# Substitutions in an antibody Fv directed at a plant RRM domain

A loop tryptophan, surrounded by acidic and basic side chains, marks this site on the RRM domain of Arabidopsis thaliana polypyrimidine tract-binding protein homolog 2. All structures and binding outcomes here are computed, not measured.

Target sequence: KVLHLRNLPWECTEEELIELGKPFGTVVNTKCNVGANRNQAFIEFEDLNQAIQMISYYASSSEPAQVRGKTVYLQYSNR

Starting Fv: VH: QVQLVQSGAEVKKPGASVKVSCKAFGYTFTYYNIHWVRQAPGQGLEWVGWISTYTGKTNYAQKFQGRVTMTRDTSISTAYMELSRLRSDDTAVYYCARTHQDNGSYDIWGQGTMVTVSS VL: DIQMTQSPSSVSASVGDRVTIACRASESIDNLLNWYQQRPGKAPQLLIYAASNLQSGVPSRFSGSGSGTDFTLTINSLQPEDFATYYCQQIYDKSYTFGGGTKLEIK

Backbone model:
Amino acid sequence: KVLHLRNLPWECTEEELIELGKPFGTVVNTKCNVGANRNQAFIEFEDLNQAIQMISYYASSSEPAQVRGKTVYLQYSNR
Amino acid sequence: QVQLVQSGAEVKKPGASVKVSCKAFGYTFTYYNIHWVRQAPGQGLEWVGWISTYTGKTNYAQKFQGRVTMTRDTSISTAYMELSRLRSDDTAVYYCARTHQDNGSYDIWGQGTMVTVSS
Amino acid sequence: DIQMTQSPSSVSASVGDRVTIACRASESIDNLLNWYQQRPGKAPQLLIYAASNLQSGVPSRFSGSGSGTDFTLTINSLQPEDFATYYCQQIYDKSYTFGGGTKLEIK
Repeated sequence: KVLHLRNLPWECTEEELIELGKPFGTVVNTKCNVGANRNQAFIEFEDLNQAIQMISYYASSSEPAQVRGKTVYLQYSNR
Repeated sequence: QVQLVQSGAEVKKPGASVKVSCKAFGYTFTYYNIHWVRQAPGQGLEWVGWISTYTGKTNYAQKFQGRVTMTRDTSISTAYMELSRLRSDDTAVYYCARTHQDNGSYDIWGQGTMVTVSS
Repeated sequence: DIQMTQSPSSVSASVGDRVTIACRASESIDNLLNWYQQRPGKAPQLLIYAASNLQSGVPSRFSGSGSGTDFTLTINSLQPEDFATYYCQQIYDKSYTFGGGTKLEIK
């Protein structure tokens, strides 16, 4: 139920991550500004189905996930 | 074309407040955070704080915590910095700058606003 | 806070000289260091980001190097317009600390 996000803009806020996840469920945890380039993050949903809905939506959508106009890439987290 | 334009010089007495504006032109305002940096006459650069133009969240240097308030109005692409309980050592040029989305550098700076605090 | 120490505080040089300015961080900041140029009476301008990347539009005579705690800015073949003060800045932690500046004067 945790997603790994990449290519985030500099100084991404937890509020921006919550807004990105809200259409798919309840975001219960975030961690931003991860990695050597500070462009990675994690979003945790309340349950697994919400994370699946977010991944599935962007896998089938012609519009990419974006924060401040930057395309954000999503994958399931091993953690 | 891409620029930040700041409000004009201010002269204030000790104890007063000052509010400096920083208007963005030529780019999407909410895509870039705004940092504020000051420079006392003949001195170096000092970071004051930053604001997320998208969310409105702020982070202030510890030295200014409790005296500085940063806000923005997204409808007019403008950021503000207000400094209260002014004292003579707040005399400085105050700059706004935006941060590059990928690397955090200040790639565009405003022209600066001189704030003079004198009794 | 991470402290940034620049040296020298000032330097005099002639047009055509090679000038090197040092910046030292009190702890490792990886490569998260920017260099700015400030001409008299003007706002600072970005020269170099991430220690070694030249900003678009900046002449190739400027270069940056270093990682960790020790960084340098080099100006090859100094030009009259390079008469300015130079600042380093770390963006590794939330203090966003600048160095004290190096004033470059032309003899």

Numbering is sequential along each chain. Binder residues are labelled heavy or light; all others belong to the target. Each candidate is compared with the parent sequence, the best design so far.

## Heavy Y to H at position 31, Y to S at 54, T to V at 55; light L to Y at 32

Heavy Y31 in CDR-H1 rests against target R68 and G69, heavy Y54 and T55 in CDR-H2 against target E16, and light L32 in CDR-L1 against target W10. The candidate is predicted to improve binding and becomes the parent sequence.

Heavy H31 adds a hydrogen bond to the R68 backbone, and heavy S54 one to E16. Heavy V55 reaches E15, while light Y32 reaches R38. Together these gains may outweigh the E11 contacts lost by heavy N33, H35 and W50.

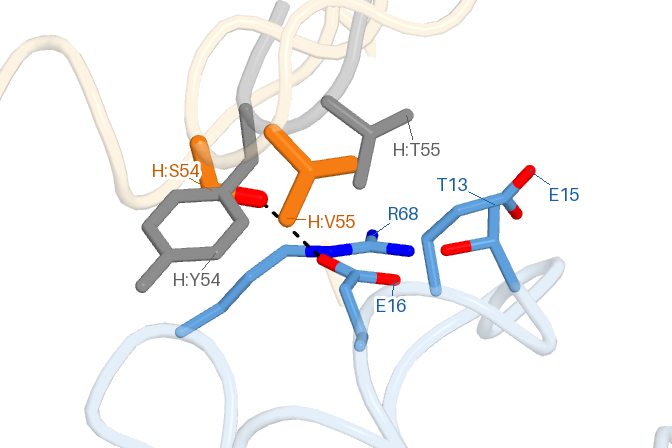
Heavy T to V at position 55 and Y to S at 54, with old side chains gray, new ones orange, and target T13, E15, E16 and R68 blue. In every panel, a dashed line is a polar contact in that particular model; the text follows the consensus of the predictions, so the two can differ.

## Heavy V to S at position 55; light Y to F at 32

Heavy V55 lies against E15 and E16, and light Y32 against W10 and R38. This pair comes out behind in the prediction. Heavy S55 trades its packing for a hydrogen bond to T13, light F32 loses R38, and heavy K57 loses its salt bridge to E15. Any of these losses could contribute.

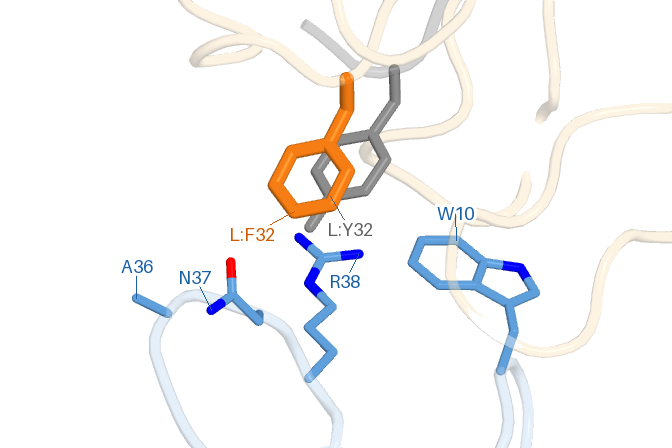
Light Y to F at position 32, beside target W10 and R38.

## Heavy S to Y at position 52; light D to E at 30

Heavy S52 in CDR-H2 only grazes E16, and light D30 in CDR-L1 has no stable contact. The substitutions are predicted to be advantageous, and both are carried forward.

Heavy Y52 spreads across E11, T13 and E16 and hydrogen-bonds to the E11 backbone, while heavy K57 gains a bond to T13. Light E30 remains unengaged, so the tyrosine is the likelier cause, though it is not tested alone.

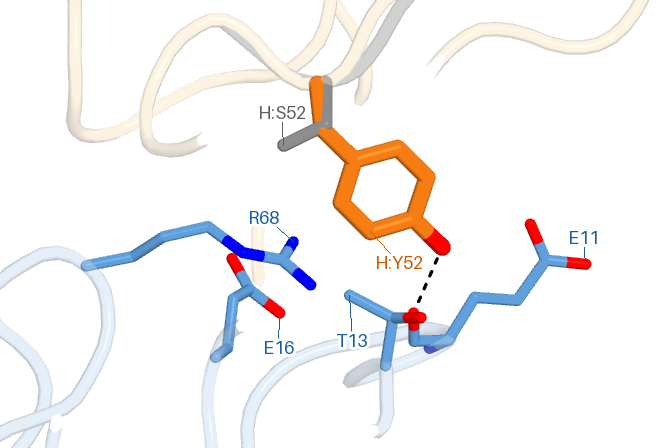
Heavy S to Y at position 52, among target E11, T13 and E16.

## Heavy Y to S at position 52; light Y to F at 32

Heavy Y52 covers E11, T13 and E16, and light Y32 meets W10 and R38. By the model, this candidate is less likely to bind. Light F32 keeps both partners, but heavy S52 scarcely reaches the target, suggesting that the missing ring matters.

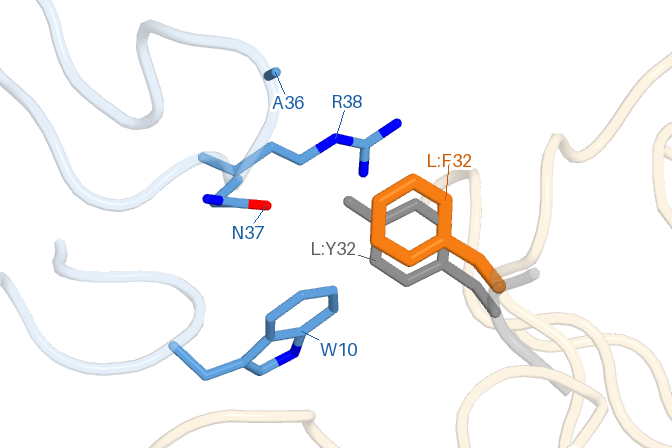
Light Y to F at position 32, with target W10, A36, N37 and R38.

## Heavy H to Y at position 31, Y to S at 52, V to T at 55; light Y to F at 32

The same two tyrosines are replaced, along with heavy H31, which touches R68 and G69, and heavy V55, which touches E15 and E16. The set is predicted to be severely damaging. Heavy S52 again gives up the ring's contacts, while the other three keep their packing. The contacts do not explain the larger penalty.

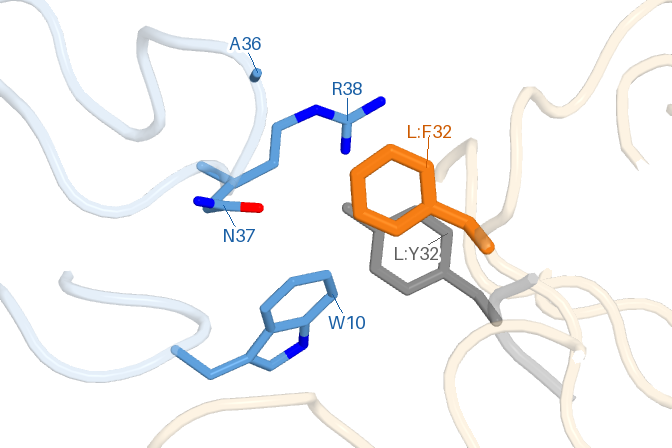
Light Y to F at position 32, near target W10 and R38.

## Heavy N to S at position 33, Q to L at 101; light K to D at 94, Y to A at 96

Heavy Q101 in CDR-H3 bonds to the backbones of W10 and R68, and heavy N33 in CDR-H1 brushes R68. In CDR-L3, light Y96 hydrogen-bonds to E11, which light K94 grazes. The candidate falls far behind in the prediction, and the model cannot place it reliably. Removing hydrogen-bonding groups and adding an acid near E11 are plausible causes.

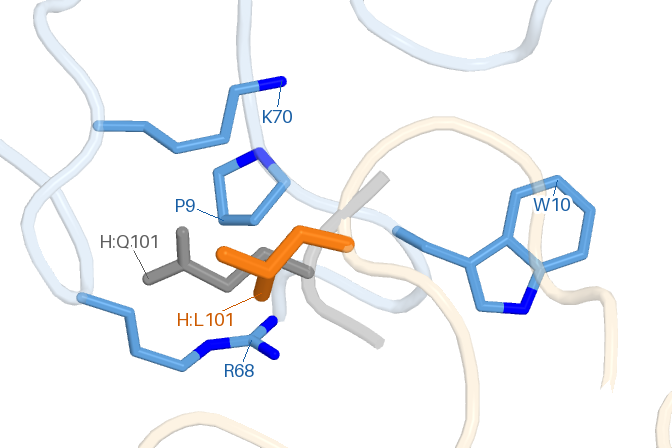
Heavy Q to L at position 101, with target P9, W10, R68 and K70.

## Heavy H to Y at position 31, Y to S at 52

Heavy H31 sits against R68 and G69, while heavy Y52 holds the E11 backbone. The pair is predicted to impair binding. Heavy Y31 preserves its packing, so the likelier cost is at heavy S52, which loses the tyrosine's hydrogen bond and broad coverage.

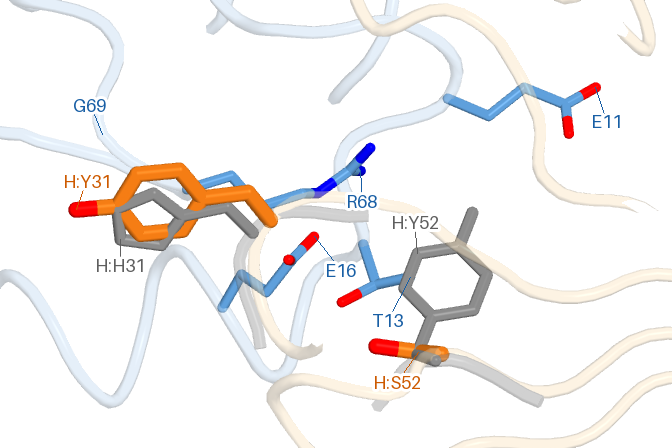
Heavy Y to S at position 52 and H to Y at 31, with target E11, E16 and R68.

## Heavy N to T at position 33, K to Y at 57

Heavy N33 skims R68, and heavy K57 in CDR-H2 bonds to T13 and forms a salt bridge with E15. The model makes this candidate much less likely to bind. Heavy T33 stays marginal, and heavy Y57 touches E15 but cannot pair with its charge. That loss probably contributes, alongside contacts lost by heavy Y52, S54 and V55.

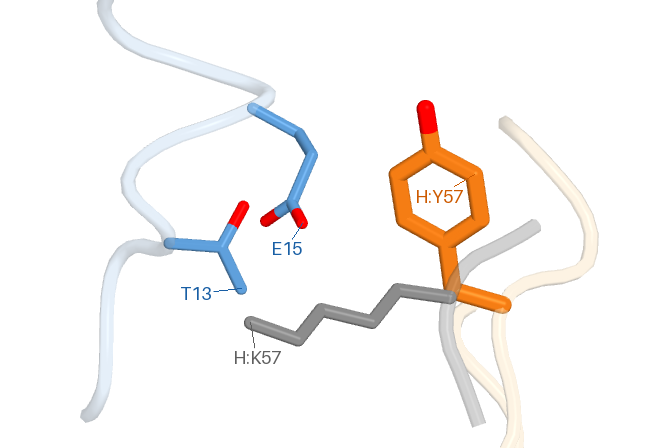
Heavy K to Y at position 57, beside target T13 and E15.

## Heavy W to S at position 50, Q to R at 101

Heavy W50 in CDR-H2 has no persistent contact, whereas heavy Q101 bonds to the W10 and R68 backbones. The candidate comes out ahead in the prediction and becomes the parent sequence.

Heavy R101 retains both bonds and packs against R68 and K70, and heavy D102 gains packing with K70. Arginine's long side chain may supply enough surface to offset the nearby positive charges. Heavy S50 makes no stable contact, but could act indirectly.

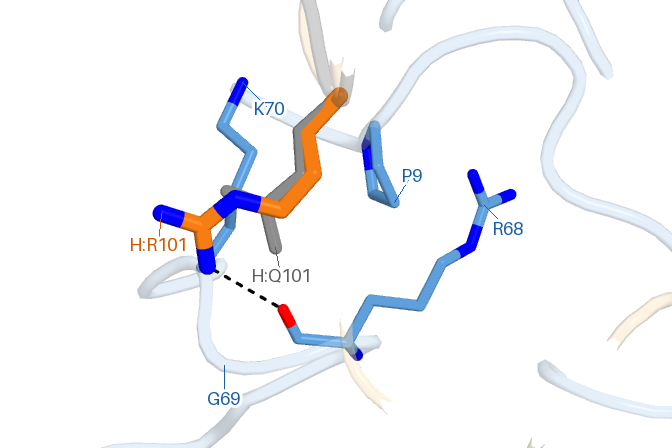
Heavy Q to R at position 101, with target P9, R68, G69 and K70.

## Heavy H to Y at position 31, V to Y at 55

Heavy H31 contacts R68 and G69, and heavy V55 contacts E15 and E16. The substitutions are predicted to be tolerated, with essentially no change, and are not kept. Both tyrosines maintain the packing. Heavy Y55 adds a bond to T13, perhaps balanced by packing lost at heavy R101 and D102.

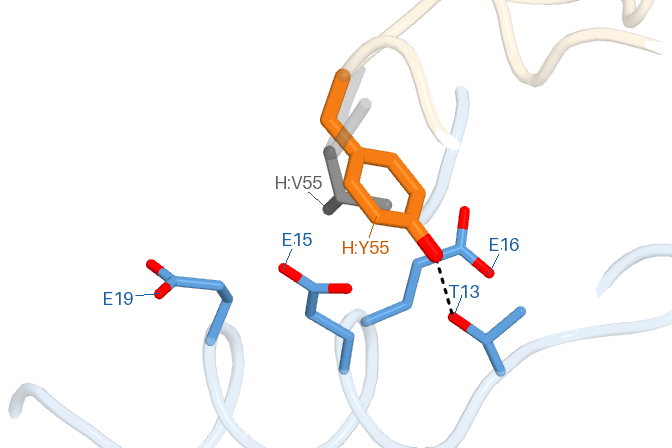
Heavy V to Y at position 55, near target T13, E15, E16 and E19.

## Heavy Y to T at position 52; light Y to N at 32, Y to T at 92, Y to P at 96

Heavy Y52 and light Y96 bond to E11. Light Y32 covers W10 and, with light Y92 in CDR-L3, holds R38. The candidate is predicted to impair binding greatly.

Heavy T52 and light P96 lose the E11 bonds, light N32 hardly reaches W10, and light T92 keeps only its backbone bond. New hydrogen bonds from heavy N33, H35 and S54 apparently cannot replace the aromatic side chains.

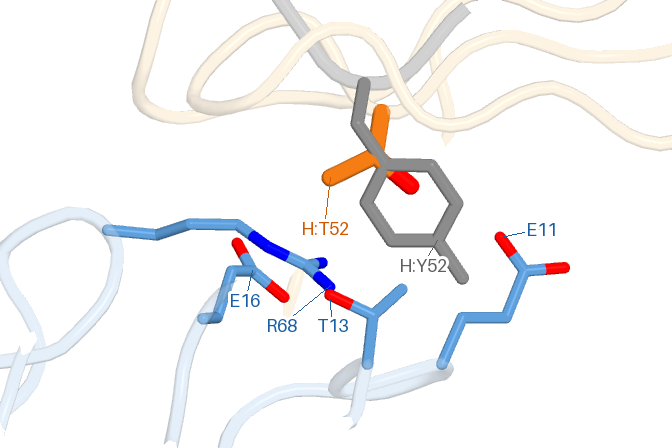
Heavy Y to T at position 52, with target E11, T13 and E16.

## Heavy D to L at position 102, G to D at 104

In CDR-H3, heavy D102 forms a salt bridge with K70, and heavy G104 lies at the edge of W10. The pair is predicted to be highly damaging, and no dependable binding arrangement emerges. Leucine cannot pair with K70, and the new aspartate may crowd W10 or repel E11.

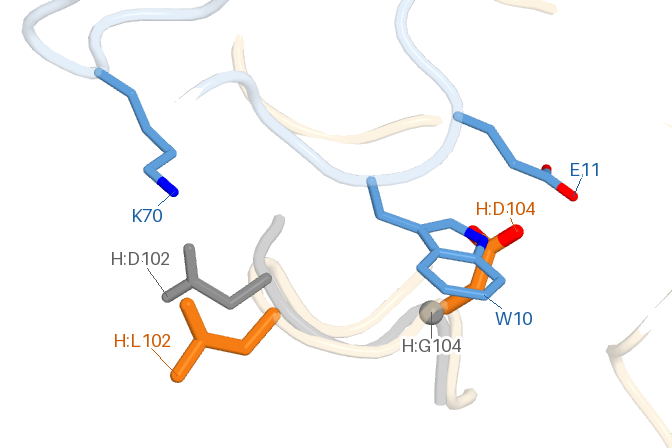
Heavy D to L at position 102 and G to D at 104, laid onto the parent sequence's pose beside target W10, E11 and K70.

## Heavy N to D at position 33, N to T at 103; light Y to L at 32, Y to H at 92

Heavy N33 grazes R68, heavy N103 in CDR-H3 grazes W10, and both light tyrosines press against R38. This candidate comes out far behind in the prediction. Heavy D33 gains a salt bridge to R68 and light H92 a hydrogen bond to R38, while heavy T103 stays peripheral. However, neither light L32 nor light H92 packs against R38, which may outweigh those gains.

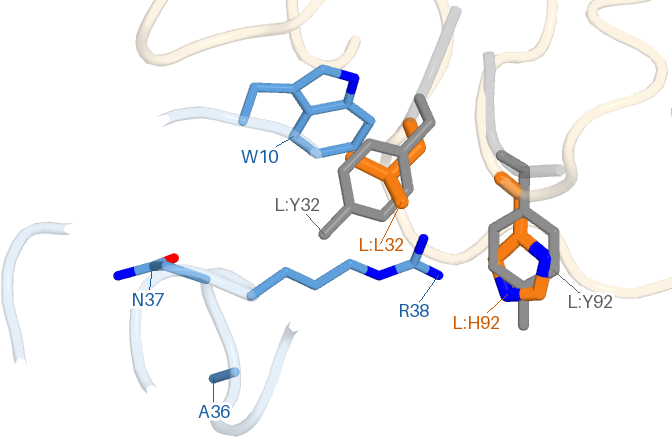
Light Y to L at position 32 and Y to H at 92, beside target W10 and R38.

## Heavy H to E at position 31, K to R at 57

Heavy H31 meets R68 and G69, while heavy K57 touches T13 and pairs with E15. Binding is predicted to be impaired. Heavy E31 keeps its packing, and heavy R57 keeps the salt bridge and adds a bond to T13, so the contacts leave this result unexplained.

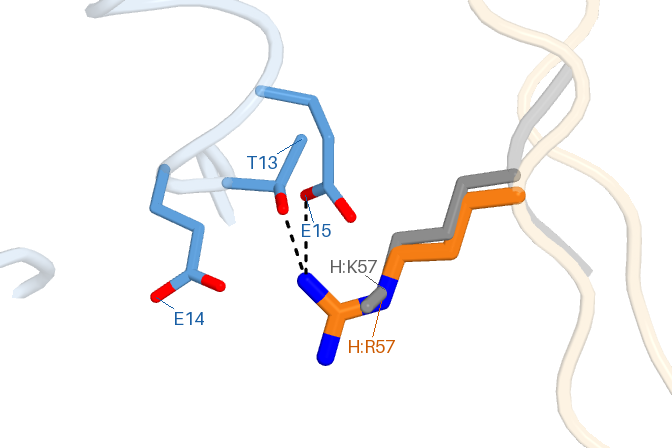
Heavy K to R at position 57, with target T13, E14 and E15.

## Heavy H to Y at position 31, Y to S at 52, alongside heavy R101

In this parent sequence, heavy H31 still touches R68 and G69, and heavy Y52 engages E11, T13 and E16. The candidate is less likely to bind, by the model. Heavy Y31 retains its contacts but heavy S52 does not, and a regained bond from heavy S54 to E16 seems insufficient compensation.

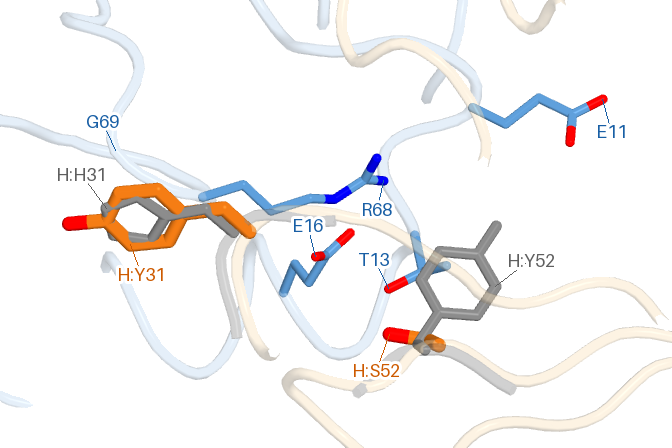
Heavy H to Y at position 31 and Y to S at 52, near target E11, E16 and R68.

## Heavy R to I at position 101; light Y to F at 32

Heavy R101 bonds to the W10 and R68 backbones and leans on K70, while light Y32 hydrogen-bonds to R38. These substitutions are predicted to be damaging. Heavy I101 gains P9 but loses K70 and the R68 bond, and light F32 packs without bonding to R38. Nonpolar contact alone appears inadequate at one or both positions.

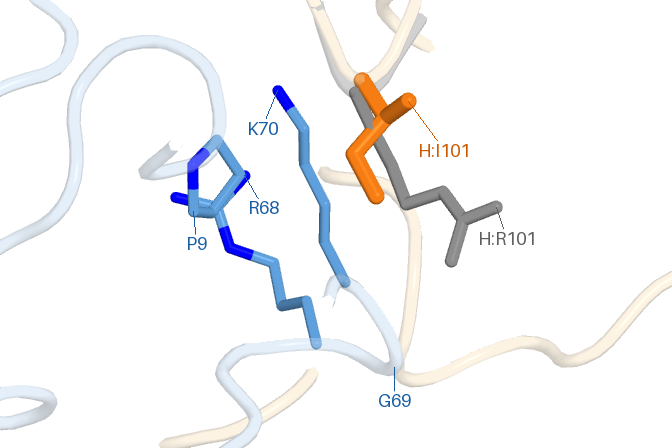
Heavy R to I at position 101, among target P9, R68 and K70.

## Heavy N to Y at position 33, G to Y at 104

Heavy N33 and G104 make only glancing contact with target R68 and W10, respectively. The prediction puts this candidate far behind, without a trustworthy placement. Two large rings may not fit, or the loop may need glycine's flexibility.

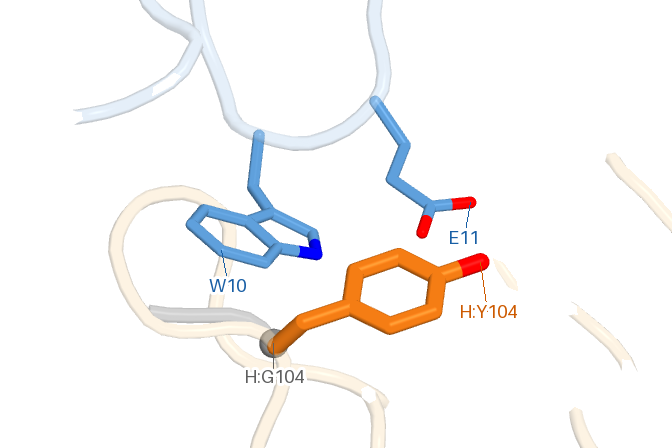
Heavy G to Y at position 104, beside target W10 and E11.

## The resulting design and what the target favors

The best design is the candidate that introduces heavy S50 and R101. It also carries heavy H31, Y52, S54 and V55 and light E30 and Y32. It comes out far ahead of the start in the prediction, with a confidently modelled interface.

Final Fv: VH: QVQLVQSGAEVKKPGASVKVSCKAFGYTFTHYNIHWVRQAPGQGLEWVGSIYTSVGKTNYAQKFQGRVTMTRDTSISTAYMELSRLRSDDTAVYYCARTHRDNGSYDIWGQGTMVTVSS VL: DIQMTQSPSSVSASVGDRVTIACRASESIENYLNWYQQRPGKAPQLLIYAASNLQSGVPSRFSGSGSGTDFTLTINSLQPEDFATYYCQQIYDKSYTFGGGTKLEIK

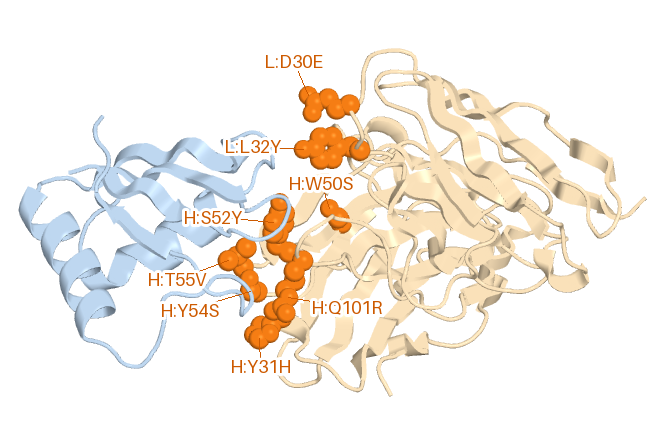
The final complex, with the target pale blue, the binder pale orange and side chains that differ from the start as orange spheres.

Around target W10 and R38, the predictions favor tyrosines at light 32 and 92, with nonpolar light I91 against the tryptophan. For target E11, they favor tyrosines at heavy 52 and light 96 that both pack and hydrogen-bond. The acidic helix suits lysine at heavy 57 and a packing side chain, valine or tyrosine, at heavy 55. The basic loop from R68 to K70 suits heavy H31, a long hydrogen-bonding arginine at heavy 101 and acidic heavy D102.

The predictions disfavor shrinking the interface tyrosines, removing the salt bridges to E15 and K70, and enlarging heavy G104. Extra polar contacts do not reliably repay lost packing. Because every candidate combines substitutions, these preferences at individual positions remain inferences.